# A nanobody against a Streptomyces tetratricopeptide repeat protein

The site on this Streptomyces tetratricopeptide repeat protein posed a problem of mixed chemistry. Its exposed hydrophobic side chains lay among acidic and basic ones, so a binder had to cover greasy surface while accommodating the charges beside it. All structures here were modelled, and the effect of each change was inferred from prediction, with nothing measured experimentally.

Target sequence: MDSTDVERRMAEAATTEEHGRYREAALLYAQLGKDVQARYGRFDPRALDAFEGVARSIRKSATT

Starting nanobody: QVQLVESGGGSVQAGGSLRLSCVASGDTSGIYVYGWFRQAPGKEREGVAALLALSRSTYYADSVKGRFTVSLDNAKNTVYLQMNSLKPEDTALYYCAADSAGSGSSSGSGVWDYWGQGTQVTVSA

In silico complex, binder last:
């Protein structure tokens, strides 16, 4: 997985979130965050950004 | 457009405690994560702790878990690293870092955007 693949997957998760598919978006963000950590390290900022997306999406799914 | 300034470094004996501070200034509205890194002489720089600004989730290197605590005071734009039970192996130059991102997605590199100049921590046996 290279940086272009990271960018593509982040955009997919963000679009899923924008469309209100919050549980699906949370899963996409979580998998991306884990994959980035495995490839680039625990403190890669893209992984941490993805994990913030998980938390945000879970909060949005709970406010219906 | 963000400046980070660390303080609170110094010398302590093993088992002692220090608290590092990092004041963020400038346009901090886009920052989603703060982090602490360290670099010992002859070693690669390593991540120590991170705090997500919105969720307040925290992450730690295994070597410091249970001993170090990262926190954020939003009113002061200040990030802290409380270091307890210090060991000689914790001796390093400690850096504050921050990263910013756009509309909930990252297109950036694997490198954090903003770095401080560092504060020295020395732990004697």
């Amino acid at each position: 997985m290279d940086s272009t693949d990271v960018e593509r997957r982040m955009a997919e998760a963000a679009t899923t979130e924008e469309h209100g598919r919050y549980r699906e978006a949370a899963l996409l963000y979580a998998q991306l965050g884990k994959d980035v950590q495995a490839r680039y390290g625990r403190f890669d900022p893209r992984a941490l950004d993805a994990f913030e997306g998980v938390a945000r999406s879970i909060r949005k799914s709970a406010t219906t | 457009q963000v400046q980070l300034v660390e303080s609170g470094g110094g010398s302590v004996q093993a088992g002692g405690s220090l608290r590092l501070s990092c004041v963020a200034s400038g346009d901090t509205s886009g920052i989603y994560v703060y982090g602490w890194f360290r670099q010992a002489p002859g070693k690669e720089r390593e991540g120590v702790a991170a705090l997500l600004a919105l969720s307040r989730s925290t992450y730690y290197a295994d070597s410091v878990k249970g001993r170090f605590t990262v926190s954020l005071d939003n009113a002061k734009n200040t990030v802290y690293l409380q270091m307890n039970s210090l060991k000689p192996e914790d001796t390093a130059l400690y850096y504050c870092a921050a990263d910013s991102a756009g509309s909930g997605s990252s297109s950036g590199s694997g490198v954090w955007d903003y770095w401080g100049q560092g504060t020295q921590v020395t732990v004697s046996a």

Residues are numbered sequentially along each chain, not by an antibody scheme. In the starting model, the binder's Val33, Leu52, Tyr59 and Trp112 surrounded target Leu48, while binder Phe37 and Ala50 met target Phe43. Binder Ser55 hydrogen-bonded to target Glu52, and binder Asp62 formed a salt bridge with target Arg42. Every substitution below was made in the binder, and each variant was compared with the reference, the best design up to that point.

## The three CDRs and the target's helical face

Tyr32His, in CDR1, was predicted to be harmless. The tyrosine had hydrogen-bonded to the backbone of target Pro45 and rested against Leu48 and Asp49, whereas histidine only grazed Asp49, Glu52 and Arg56. The tyrosine's contacts therefore seemed dispensable, and the starting design remained the reference.

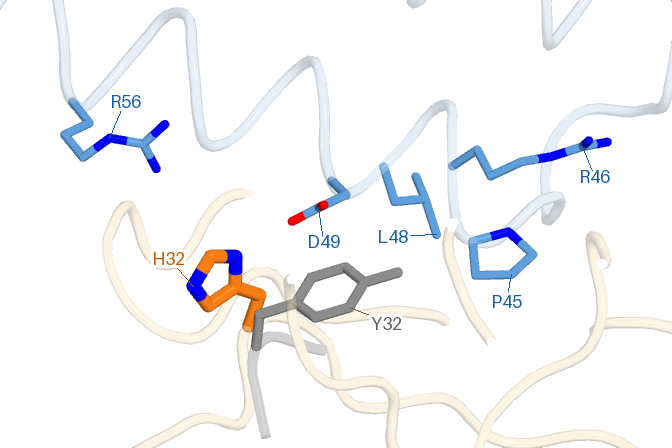
Tyr32His is shown near target Pro45, Leu48 and Asp49, with the old side chain in gray, the new one in orange and target residues in blue. Throughout, dashed lines are the polar contacts of just the one model drawn; some don't hold up in repeat predictions, and the text doesn't count them.

Ala53Leu/Ser55Arg/Tyr59Phe/Gly110Tyr was expected to reduce affinity sharply. In CDR2, Ser55 had hydrogen-bonded to target Glu52, Ala53 had brushed it, and Tyr59 had covered Leu48 and Phe51. Gly110 in CDR3 had lain near target Asp44, Pro45 and Arg46. The variant could not be placed reliably. Enlarging three small residues may have crowded the interface, but no single substitution could be blamed.

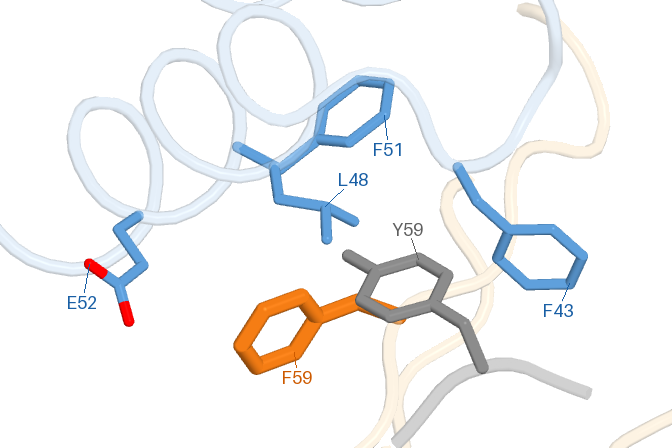
Tyr59Phe is shown with target Phe43, Leu48, Phe51 and Glu52.

With Gly108Thr in CDR3, predicted affinity increased. Glycine had skimmed target Arg46, and threonine added only faint contacts with Ser3 and Glu7. Elsewhere, binder Leu54 gained contact with target Ala55, Tyr59 with Arg42, and Ser106 with Pro45. Threonine allows fewer backbone conformations than glycine, so it may have helped by steadying the loop. This variant became the reference.

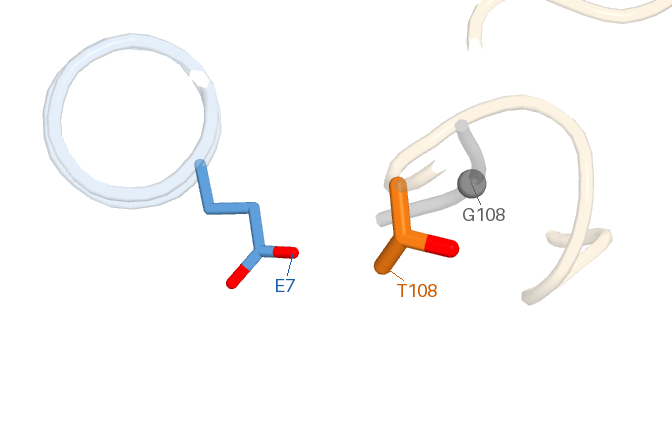
Gly108Thr is shown with target Glu7.

Tyr32Gln/Leu52Ile/Leu54Asp/Ser107Thr was computed to be strongly unfavorable, and its position on the target was uncertain. Tyr32 had lain across the target's Pro45 to Glu52 stretch, Leu52 against Leu48, Phe51 and Glu52, and Leu54 along the helix from Glu52 to Arg59. Ser107 had been marginal. An aspartate beside target Glu52 and altered branching at position 52 were both plausible liabilities, though they were not separated here.

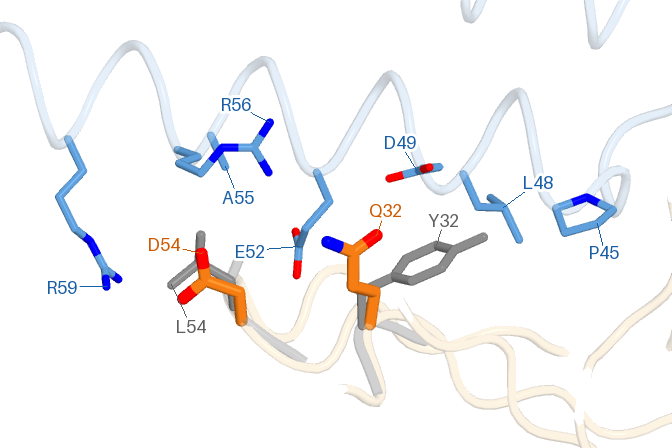
Tyr32Gln and Leu54Asp are overlaid on the earlier pose, near target Pro45, Asp49, Glu52 and Arg56.

Predicted affinity fell steeply with Leu52Lys/Gly110Arg/Val111Glu/Trp112Tyr, which yielded no dependable model of the complex. Trp112 had hydrogen-bonded to the backbone of target Phe43 and covered Pro45 and Leu48, while Gly110 and Val111 had made only light contact around Pro45. Lysine at 52 would have brought a charge against target Leu48 and Phe51. Burying a charge is costly, but the other substitutions could also have contributed.

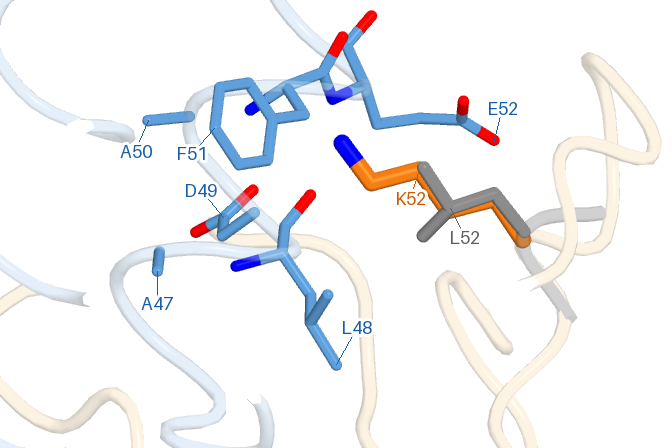
Leu52Lys is overlaid on the earlier pose, beside target Leu48, Phe51 and Glu52.

## Around target Asp49 and Glu52

Tyr32Ser/Ser57Ile/Asp99His/Trp112Tyr was expected to enhance affinity. Ser32 exchanged the tyrosine's broad contacts for a hydrogen bond to target Asp49. In CDR3, His99 lay against target Pro45 as aspartate had, and Tyr112 kept the hydrogen bond to the Phe43 backbone and the Pro45 contact but lost Leu48. CDR2 position 57 made no lasting contact before or after.

Elsewhere, binder Ala61 reached target Phe43, the Gly102 backbone bonded to Asp49, and Leu54 withdrew from Ala55, Arg56 and Arg59. Removing an acid near target Asp49 may have helped, although the gain belonged to the four substitutions together. All were carried into the new reference.

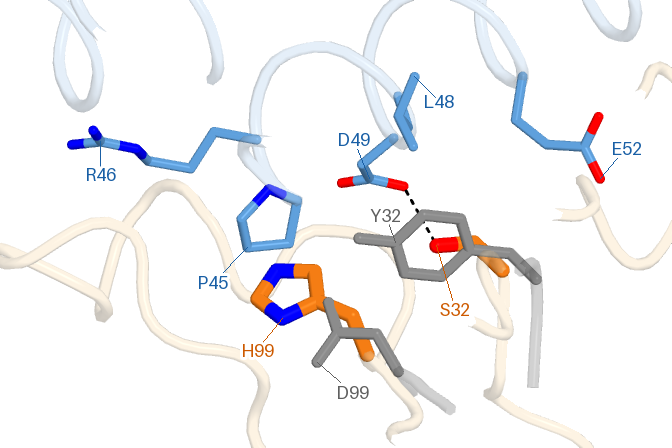
Tyr32Ser and Asp99His are shown with target Pro45, Leu48 and Asp49.

Leu54Ala was predicted to be helpful. Leucine had leaned on target Glu52 and bonded to it through the backbone, whereas alanine hardly reached it. Meanwhile, binder Tyr59 gained contact with target Phe51, and His99 formed a hydrogen bond to Asp49 as Gly102 lost its own. The smaller side chain may have let the binder settle better elsewhere. Ala54 joined the reference.

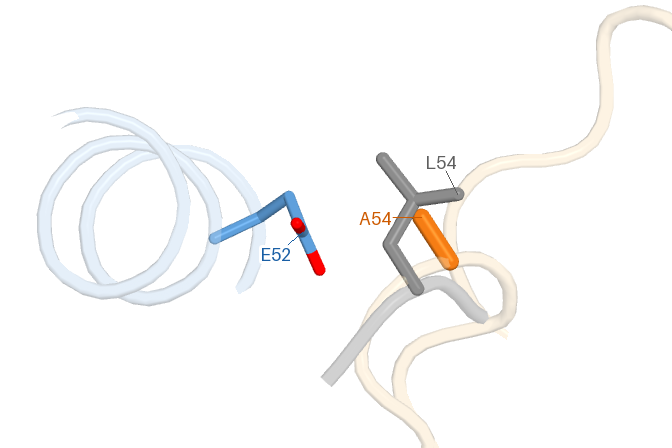
Leu54Ala is shown beside target Glu52.

With Ala54Asp, predicted affinity decreased. Aspartate restored the backbone hydrogen bond to target Glu52 but brought two negative charges close together. Repulsion probably outweighed the bond, and alanine was kept.

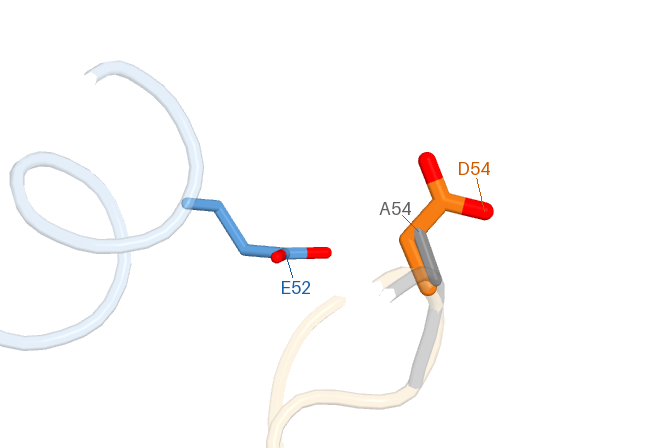
Ala54Asp is shown beside target Glu52.

## CDR3 and its surroundings

Val111Ala left predicted affinity essentially unchanged. Both side chains only brushed target Pro45, suggesting that valine's extra methyl groups added little. The reference kept valine.

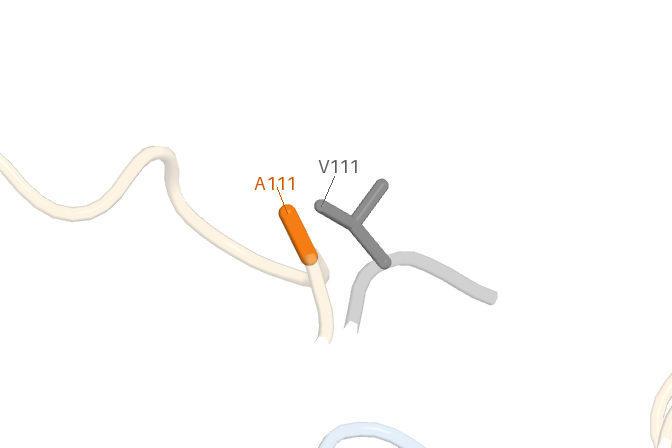
Val111Ala is shown with no target residue close enough to be drawn.

His99Lys was computed to be highly unfavorable. Histidine had touched target Pro45 and hydrogen-bonded to Asp49, while lysine lay against both and formed a salt bridge with Asp49. These contacts did not explain the loss. Lysine may have been costly to strip of water and hold in place, and a modelled salt bridge evidently did not guarantee a better result.

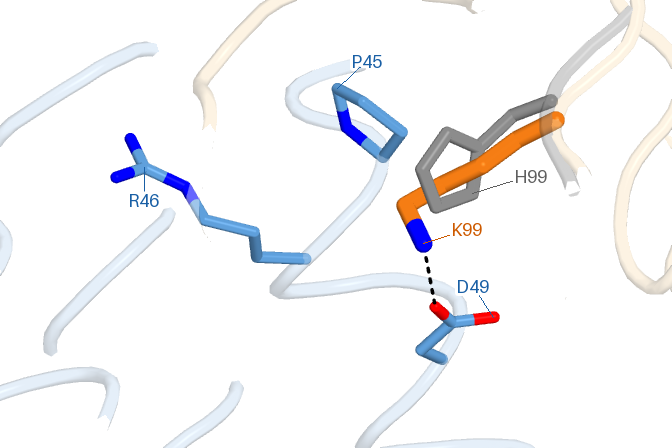
His99Lys is shown with target Pro45, Arg46 and Asp49.

Ser106Gly was predicted to be neutral. Serine had only grazed target Ser3, and glycine made no persistent contact, so there was apparently little to lose. The reference stood.

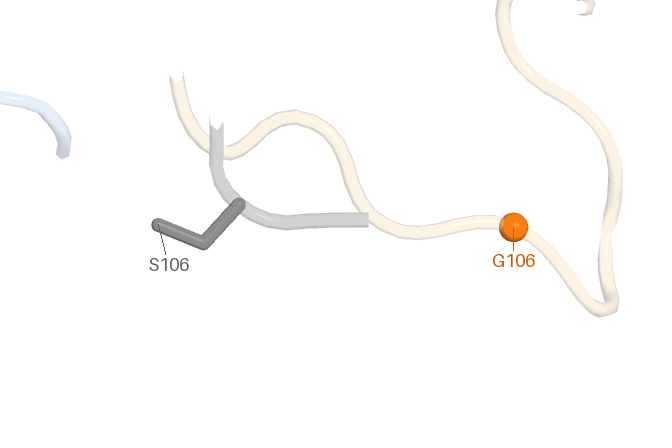
Ser106Gly is shown with the old binder overlaid on the new pose and no target residue within drawing range.

Ser32Gln/Ser107Ile/Val111Thr/Tyr112Met was expected to reduce affinity greatly. Gln32 kept the hydrogen bond to target Asp49 and added contact with Glu52, Ile107 newly reached Glu7, and Thr111 remained marginal. Met112 still touched target Pro45 but lost the hydrogen bond to the Phe43 backbone. Tryptophan and tyrosine can both donate that bond from their side chains and methionine cannot, making it a plausible, though unisolated, cause.

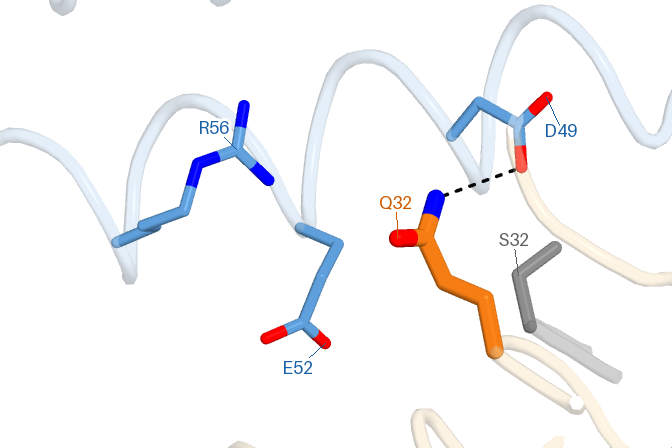
Ser32Gln is shown with target Asp49, Glu52 and Arg56.

Ser107Asp made no appreciable difference to predicted affinity and was not kept. Neither residue engaged the target steadily, so the new charge probably stayed in solvent.

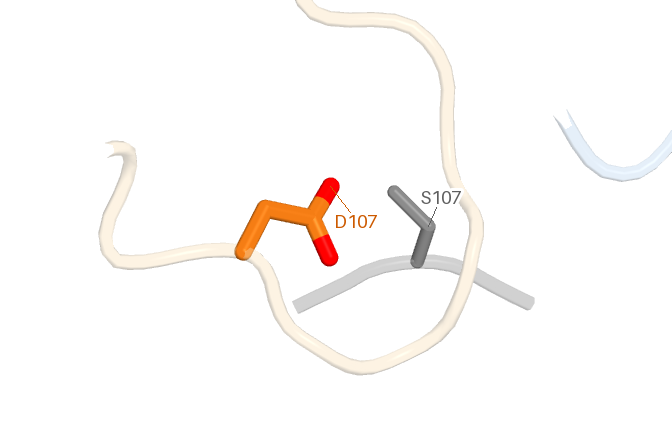
Ser107Asp is shown with the old binder overlaid on the new pose and no target residue near enough to appear.

His99Ala/Ser105Tyr/Thr108Gly/Ser109Ile was predicted to be very harmful. Ala99 still met target Pro45 but could not bond to Asp49. Positions 108 and 109 lost their light contacts, with target Arg46 and with Tyr40 and Asp44 respectively, and binder Leu52 slipped off Phe51. Tyr105 reached target Glu7 and Met10, which serine had not. That peripheral gain apparently failed to offset the loss of the histidine, the threonine and the central packing, whose separate roles were unresolved.

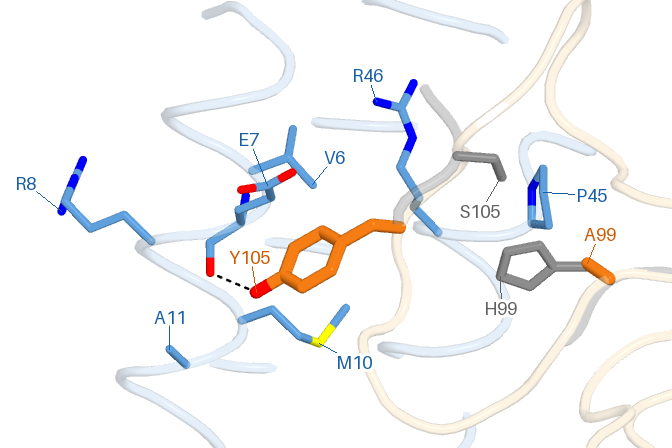
Ser105Tyr and His99Ala are shown with the old binder overlaid on the new pose, near target Glu7, Met10, Pro45 and Arg46.

## The hydrophobic patch around target Leu48

Val33Ile, in CDR1, was computed to be about neutral. Isoleucine kept valine's contact with target Leu48 and added Pro45. Binder Ala54 also engaged target Glu52 more closely, including a backbone hydrogen bond, while Ala61 lost Phe43. The changes seemed to balance, and valine stayed.

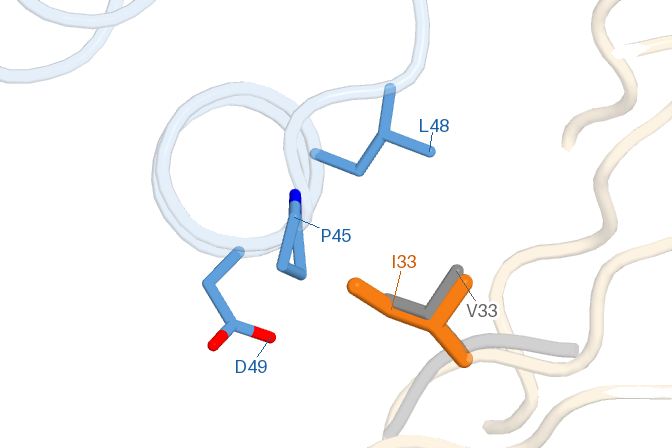
Val33Ile is shown with target Pro45, Leu48 and Asp49.

Val33Tyr lowered predicted affinity drastically, and no trustworthy binding arrangement emerged. The space beside target Leu48 had accepted valine or isoleucine but was probably too tight for a phenol ring.

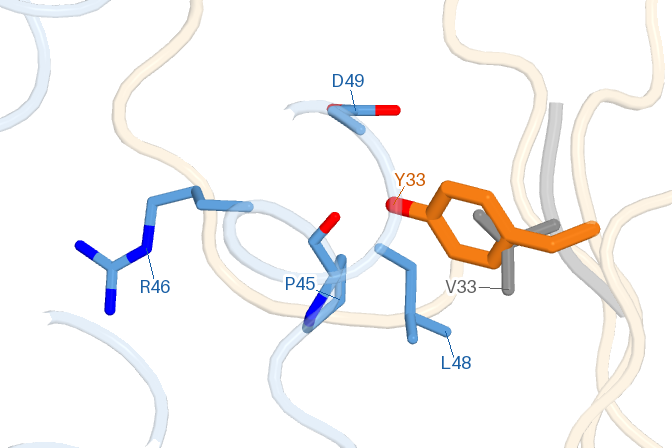
Val33Tyr is shown with target Pro45, Arg46, Leu48 and Asp49.

Ala50Thr/Leu52Phe/Ala54Lys/Ser107Asp was expected to weaken binding severely, and the complex could not be modelled with confidence. Ala50 had rested against target Phe43, Leu52 against Leu48, Phe51 and Glu52, and Ala54 had just reached Glu52. Since Ser107Asp alone had been neutral, the three larger CDR2 side chains were the likelier cause, perhaps through crowding.

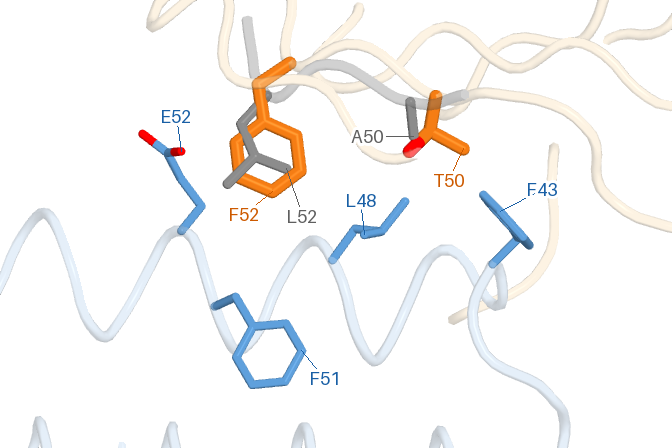
Leu52Phe and Ala50Thr are shown with target Phe43, Leu48, Phe51 and Glu52.

## The interface as a whole

The best design overall carried Tyr32Ser/Leu54Ala/Ser57Ile/Asp99His/Gly108Thr/Trp112Tyr. Its interface was modelled confidently, and its predicted affinity was far above that of the start.

Final nanobody: QVQLVESGGGSVQAGGSLRLSCVASGDTSGISVYGWFRQAPGKEREGVAALLAASRITYYADSVKGRFTVSLDNAKNTVYLQMNSLKPEDTALYYCAAHSAGSGSSSTSGVYDYWGQGTQVTVSA

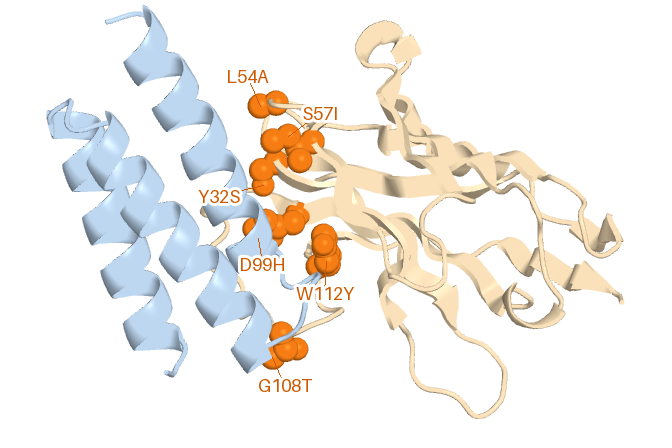
The final complex is shown with the target in pale blue, the binder in pale orange and the side chains that differ from the start as orange spheres.

The predictions favored a close hydrophobic fit over target Phe43, Leu48 and Phe51, supplied by binder Val33, Phe37, Ala50, Leu52, Tyr59 and Ala61. Position 33 suited valine or isoleucine. Leucine appeared the safest choice at 52, although it was only ever replaced alongside other changes.

Around that patch, they favored hydrogen-bonding side chains: Ser32 and His99 for target Asp49, Ser55 for Glu52, and an aromatic donor at 112 for the Phe43 backbone. Binder Tyr60 and Asp62 held target Arg42 through a backbone hydrogen bond and a salt bridge, despite the like charge of nearby Lys65, but these were never varied. Alanine was preferred at 54 and threonine at 108, while 106, 107 and 111 tolerated the single changes tried.

The predictions argued against a large ring at 33, an acid at 54 and lysine at 99. Less directly, they disfavored crowding CDR2 or giving up central hydrogen bonds for contacts at the edge of the site.